The target is a DUF4262 domain-containing protein from Pseudonocardiaceae.

Target sequence: MCRHCDHPDAREDHERFLREQIKDNGWVVVGIDGDRLYPPWAYTVGLTELGRPELVVTGMDAPQSVLLLNSVAAHFVHAEPSRPGEQVRLRDGPLIEFVELEQPSAHLFKAWEFYEHELRALQIVHADERGRWPWNPAFRGGRGGQPVLGMRAD

Starting minibinder sequence: YDFLKGLSPEKQIFALSGFFEPSLIRYFYAKTKKEKEKFLKKMEEKVKKAAKVIKKTKDKESKKDFENMKELVELLKKGEDEKAEEKLPFLPDR

Computed backbone of the complex, before any changes:
């Protein structure tokens, strides 16, 4: 994740950094800090070039988001991509379910700049410690905090 | 890696750790010895670069990140893949 690019005029250096990471590894993780209205989120850029949807996580801190996205992205590239609605068990991690984004351009700004209409995305939705999902009113004891950016598959 | 030169040593270590992690994960997904060697080589490159940078800082988190990368590479070079894999959370079942 390129959260360490803190130079004021680093926009062009940031894009070069992203392109070099994509060239070296096939994808890179971009993080967006949360604010008073929105929880943080992170997403991949580069999986589109490999014929895979980009991946998104919301409501998770940056270190864990990077690890989760890298782990699932590697699985998508080297094994089999998960389908919307599929639930996956992660070692030492949460249960996750994939949800297709309805409008990736609204959230994956850097990926949209690179891929435009080729862009497809799946959100990695994660359960809380009690196994509850964001669409359950009891998720995180009712505190919410994980926006779901599309509709669940059947 | 030349874009790293403008960053503090701590930020350079953080960036190198970020480049290292995907190579480590992909090593375990690789199906051939040749591909495993490719990712191990990428990891060694990051450790080698980090070794030059770590001398410029006393930051404890940076030193921990560097030592972790170094330990993982040493385990893989010894063929102790299972021990290295046990240090990775969040892996889906393969």
């Amino acid at each position: 994740m390129c959260r360490h690019c803190d130079h004021p005029d680093a926009r062009e250096d940031h894009e070069r950094f992203l392109r070099e990471q994509i060239k070296d590894n096939g994808w890179v993780v971009v993080g967006i800090d949360g604010d008073r209205l929105y929880p943080p989120w992170a997403y991949t850029v580069g999986l589109t070039e490999l014929g895979r949807p980009e991946l998104v996580v919301t409501g998770m801190d940056a270190p864990q988001s990077v690890l989760l996205l890298n782990s699932v992205a590697a699985h998508f590239v080297h094994a089999e991509p998960s389908r919307p609605g599929e639930q996956v068990r992660l070692r030492d991690g949460p249960l996750i379910e994939f949800v297709e984004l309805e409008q990736p351009s609204a959230h994956l700004f850097k990926a949209w700049e690179f891929y435009e209409h080729e862009l497809r995305a799946l959100q990695i939705v994660h359960a809380d410690e009690r196994g509850r999902w964001p669409w359950n009113p009891a998720f995180r004891g009712g505190r919410g905090g994980q926006p779901v950016l599309g509709m669940r598959a059947d | 890696y030349d874009f790293l030169k403008g960053l503090s040593p701590e930020k350079q270590i953080f960036a190198l750790s970020g480049f290292f992690e995907p190579s480590l994960i992909r090593y375990f997904y690789a199906k051939t010895k040749k591909e495993k060697e490719k990712f191990l080589k990428k990891m060694e490159e990051k450790v080698k670069k980090a070794a030059k940078v770590i001398k410029k800082t006393k930051d404890k988190e940076s030193k921990k990140d560097f030592e972790n990368m170094k330990e993982l590479v040493e385990l893989l070079k010894k063929g102790e893949d299972e021990k290295a894999e046990e240090k990775l959370p969040f892996l889906p079942d393969r």

All structures and binding outcomes described here are computed predictions, not measurements.

The first step is F3T, in the binder's opening loop, where the phenylalanine rests against the target's F17 and E20. Predicted binding is about the same, and the starting design remains the reference, the best design so far on which each step is made. T3 keeps the contact with F17 but not E20, so a large ring seems dispensable here.

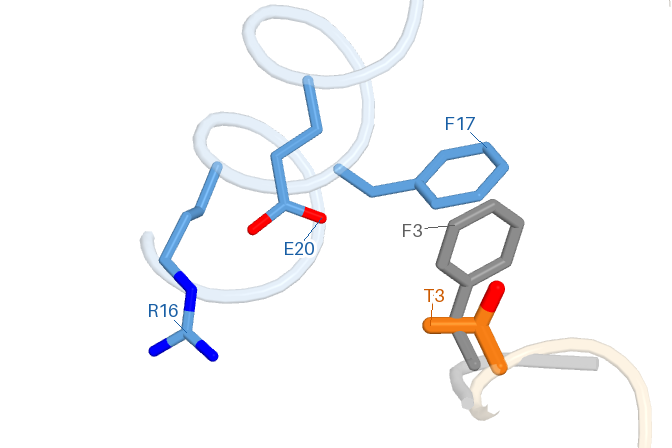
F3T beside target R16, F17 and E20, with the old side chain in gray, the new one in orange and the target's residues in blue. These views use one predicted model apiece and draw its polar contacts as dashes; the text follows the consensus of the predictions, so the two can differ.

Next, E85G removes a side chain from the binder's fourth helix, at a residue whose backbone hydrogen bonds to target R91. The design is predicted to bind more weakly, and the change is dropped. The backbone bond survives, but binder Y29 loses its hydrogen bond to target H75 and binder P92 leaves target L90. Glycine may loosen the helix and shift these other contacts.

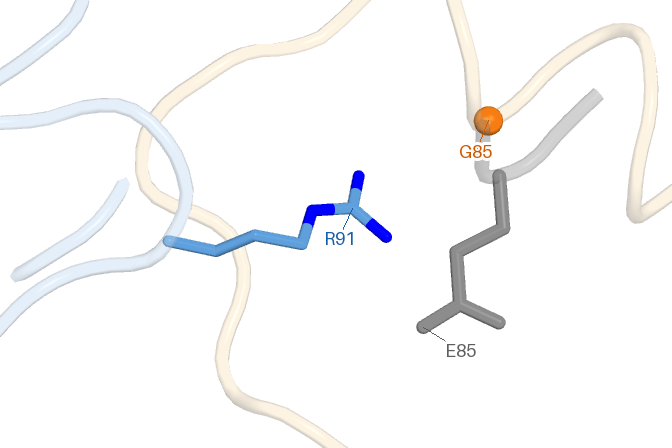
E85G, shown with target R91.

E21N alters a glutamate in the binder's first helix that lies against target L67 and hydrogen bonds to N70. This design is predicted to bind far more tightly and becomes the reference. N21 keeps the bond and now nestles against N70. Binder P22 also reaches target W27 and N70, and the backbone of binder P89 bonds to target S71. A shorter, neutral side chain plausibly lets the binder settle closer while still satisfying the N70 amide.

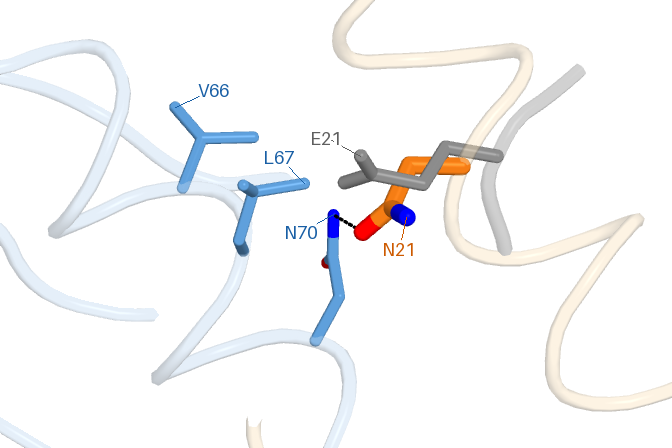
E21N among target V66, L67 and N70.

K11L + R26N changes two residues of the same helix. K11 has no steady partner, while R26 touches target W27 and H78 and hydrogen bonds to H78 and the backbone of N25. The pair is predicted to bind more weakly and is not kept. L11 makes no lasting contact, and N26 retains the bonds and the W27 contact but no longer lies against H78. Asparagine may be too short to cover that ring, though an effect of K11L cannot be excluded.

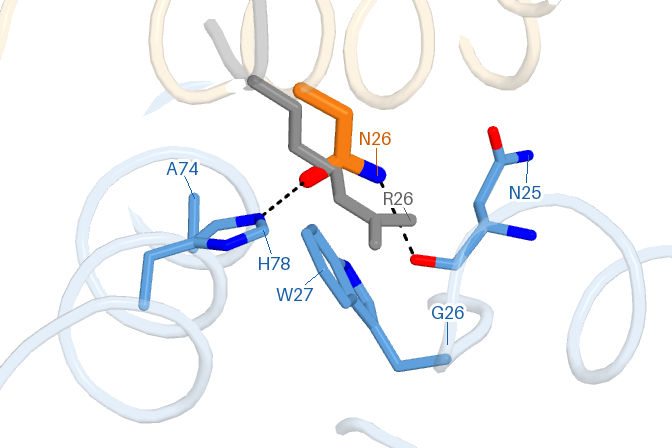
R26N with target N25, G26, W27, A74 and H78.

R26Q + L91Q replaces the same arginine, along with a leucine in the binder's C-terminal loop that pairs backbone to backbone with target R91. Tighter binding is predicted, and both changes enter the reference. Q26 preserves the arginine's contacts, including its fit against H78, which suggests that reach and hydrogen bonding matter more here than charge. Q91 keeps the backbone pairing and adds a hydrogen bond to target S71, which a leucine side chain cannot make. Either change, or both, could account for the gain.

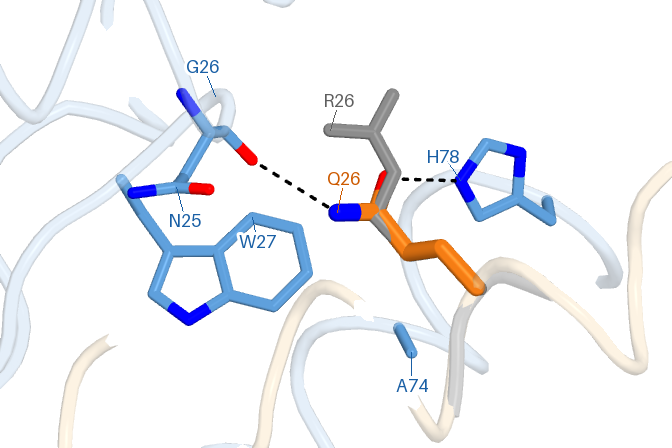
R26Q with target N25, G26, W27, A74 and H78.

L7F enlarges a binder loop residue that has no steady contact with the target. The prediction is essentially unchanged, so the reference stands. F7 reaches target C2, and the backbone of binder E86 bonds to target R91. These additions bring no evident benefit, and the contacts alone do not say why.

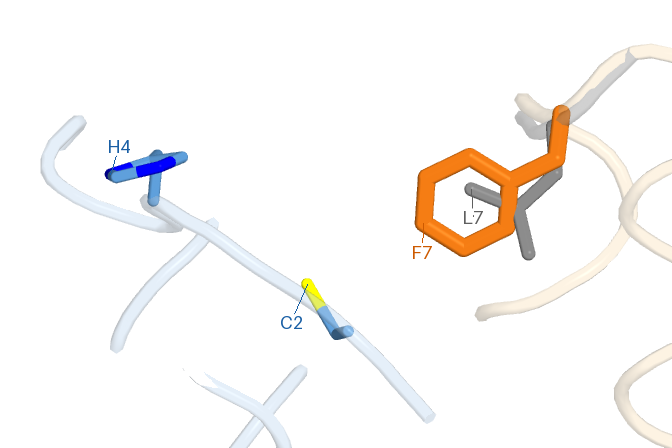
L7F near target C2 and H4.

In Y29F + L88M, the binder's tyrosine starts out against target A74, H75 and H78, with a hydrogen bond to H75, and the leucine bonds to target R91 through its backbone. The result is predicted to bind more weakly and is set aside. M88 keeps the backbone bond. F29 covers the same residues but lacks the hydroxyl to bond with H75, and binder K42 and K46 lose their salt bridges to target D24. The missing hydroxyl is a plausible cause, although this step does not isolate it.

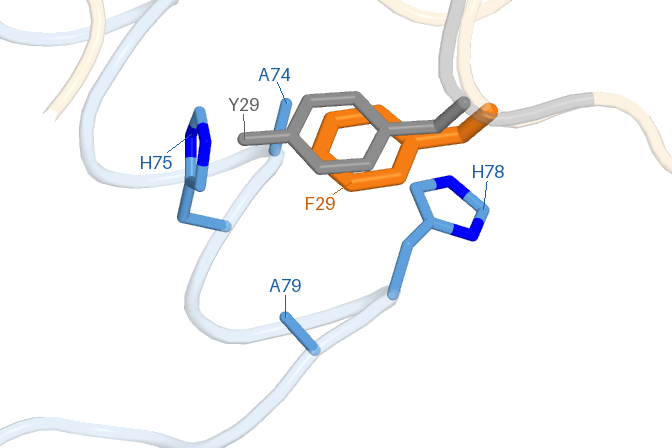
Y29F against target A74, H75, H78 and A79.

Y29S + P92T shrinks that tyrosine and replaces a binder loop proline that touches target H75 and L90. Predicted binding is far weaker, and neither change is kept. S29 reaches only H78. T92 touches and hydrogen bonds to H75 but gives up L90, while binder F90 loses target Q64. Removing both rings around H75 probably costs more buried surface than the new bond can repay.

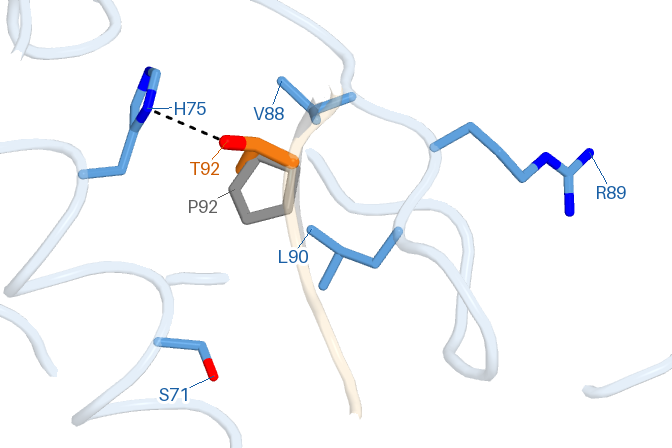
P92T with target S71, H75, V88, R89 and L90.

The next step is E85L + D93N. Binder E85 bonds through its backbone to target R91, and D93 only grazes target H75. This variant is predicted to bind far more weakly, leaving the reference as it is. N93 meets target L90 and the neighbouring loop residues gain contacts, but L85 has no steady partner. Further away, binder F14 leaves target A62 and P63, and binder N21 loses its bond to N70. The binder may have shifted toward its loop at the expense of its first helix, though which change is responsible is unclear.

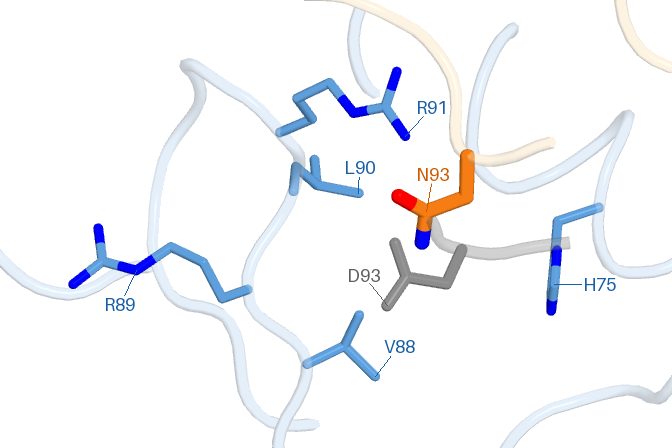
D93N with target H75, V88, R89, L90 and R91.

P22N replaces a proline in the binder's first helix that sits against target N25, W27 and N70. The design is predicted to bind more tightly and takes over as the reference. N22 touches only N25 and W27, but along the helix binder F14 reaches target V66, binder F19 reaches V28, and the backbone of binder G18 bonds to N70. Some contacts go, including the hydrogen bond from binder S23 to target N25 and the salt bridge from binder K46 to D24. The small polar residue may let the helix seat better than proline allows.

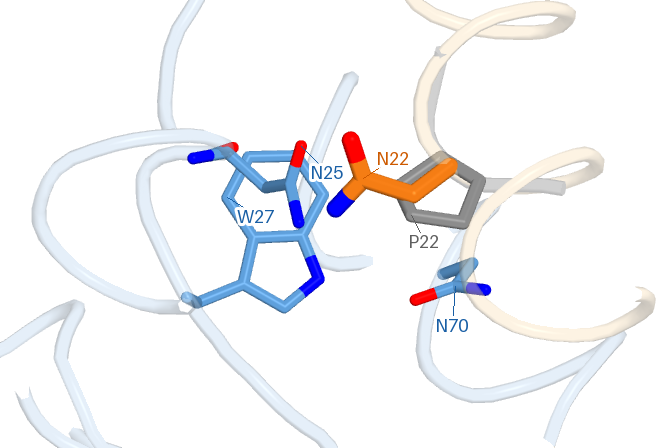
P22N beside target N25, W27 and N70.

Y1W + R94K alters both ends of the binder, where Y1 leans on target R16 and R94 has no steady partner. Predicted binding stays about level, and the pair is not carried forward. W1 lies against target F17 and Q21 instead, and K94 remains free. One peripheral contact appears to have been traded for others of similar worth.

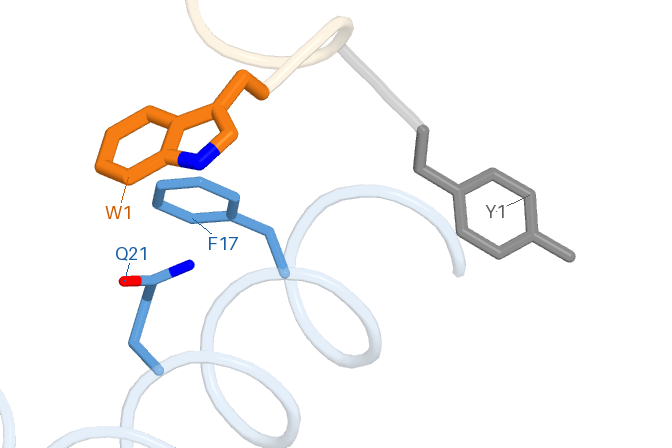
Y1W with target F17 and Q21, the old binder overlaid on the new pose.

Y1E puts an acid in place of the same tyrosine beside target R16. The design is predicted to bind about as tightly as the reference, which stays. E1 only brushes target F17 and E20, suggesting that the tyrosine's contact contributes little.

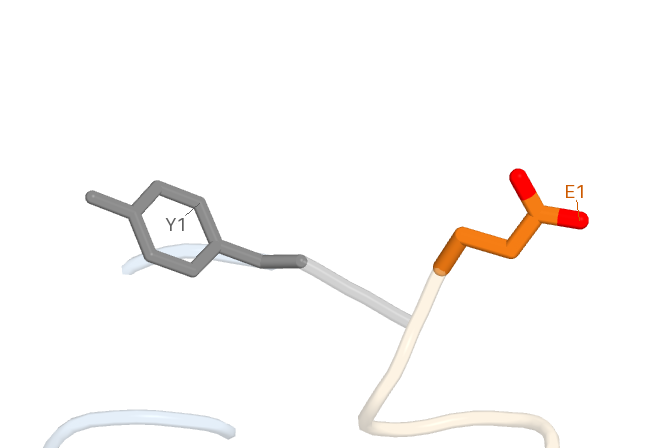
Y1E, with the old binder overlaid on the new pose and no target residue near enough to draw.

Y1F keeps the ring that meets target R16 but removes its hydroxyl. Again predicted binding hardly moves, and the tyrosine is retained. F1 rests on target F17, while binder Q26 no longer lies against H78. With tryptophan, glutamate and phenylalanine all tolerated, this terminus is probably not an anchor.

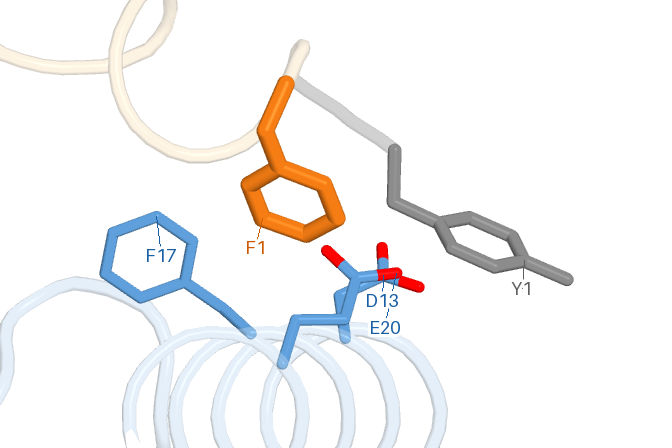
Y1F with target D13, F17 and E20, the old binder overlaid on the new pose.

N22I + Y29H changes the binder asparagine touching target N25 and W27, and the tyrosine spanning target A74, H75 and H78. Weaker binding is predicted, so both are discarded. I22 keeps its partners and adds N70, but H29 loses H75 altogether, and binder Q26 no longer rests on H78. The loss at H75 fits the other Y29 replacements, although a β-branched residue at position 22 could also disturb the helix.

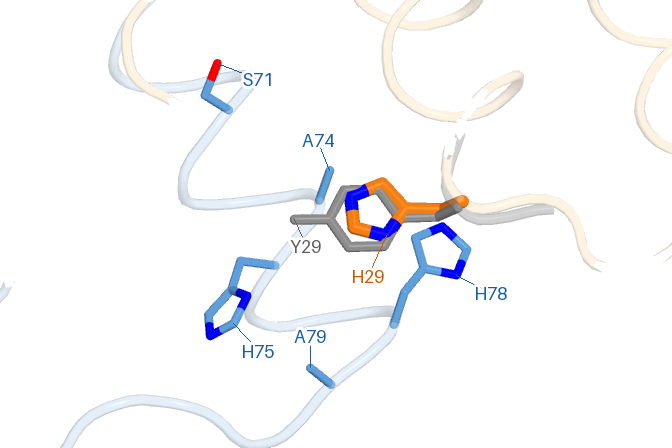
Y29H with target S71, A74, H75, H78 and A79.

I25E introduces a charge where the binder's first helix meets target N70, S71 and A74. There is no clear difference in predicted binding, and the reference holds. E25 keeps N70 and S71 but loses A74. Binder N22 gains a hydrogen bond to the backbone of target W27, and the backbone of binder F90 gains one to S71, which may offset the lost hydrophobic contact.

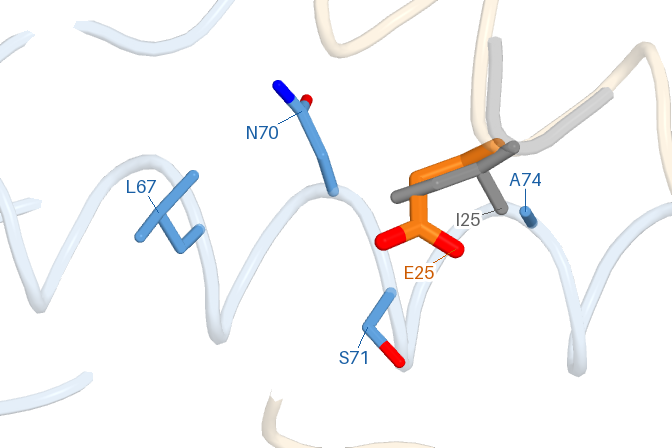
I25E among target L67, N70, S71 and A74.

The best design overall carries E21N + P22N + R26Q + L91Q. It is predicted to bind far more tightly than the start, and its interface is modelled with confidence.

Final sequence: YDFLKGLSPEKQIFALSGFFNNSLIQYFYAKTKKEKEKFLKKMEEKVKKAAKVIKKTKDKESKKDFENMKELVELLKKGEDEKAEEKLPFQPDR

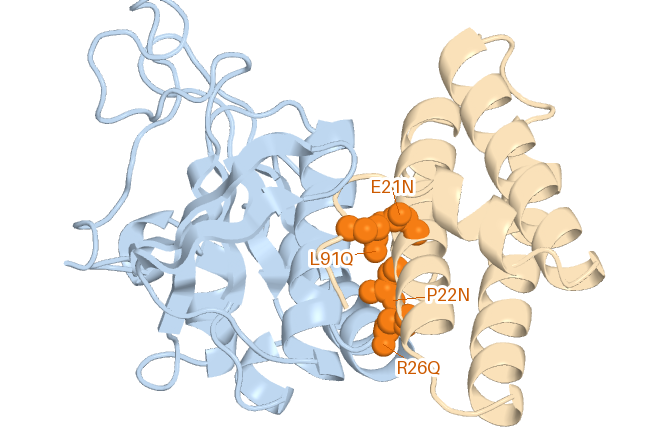
The whole final complex, with the target in pale blue, the binder in pale orange and side chains that differ from the start as orange spheres.

The predictions favor a binder that holds this target with its first helix and its C-terminal loop. Along the helix they favor neutral amides: asparagine at 21 to bond with target N70, the clearest single gain, and asparagine at 22 beside target N25 and W27. Glutamine at 26 is long enough to bond with the target's N25 backbone while covering H78. Tyrosine at 29 supplies both a ring and a hydroxyl for target H75, and every replacement loses that bond and is predicted to bind more weakly, though each comes with a second change. Binder F14 and F19 add hydrophobic contact but are untested.

In the loop, the favored design bonds to target R91 through its backbone, lays the untested F90 against target L67 and L68, offers glutamine at 91 to target S71, and keeps proline at 92 against target H75 and L90. Binder positions 1, 3, 7, 25 and 94 tolerate the changes tried without benefit. The predictions argue against glycine at 85 and, less directly, against leucine at 85 paired with asparagine at 93, a shorter amide at 26, or removing the rings at 29 and 92.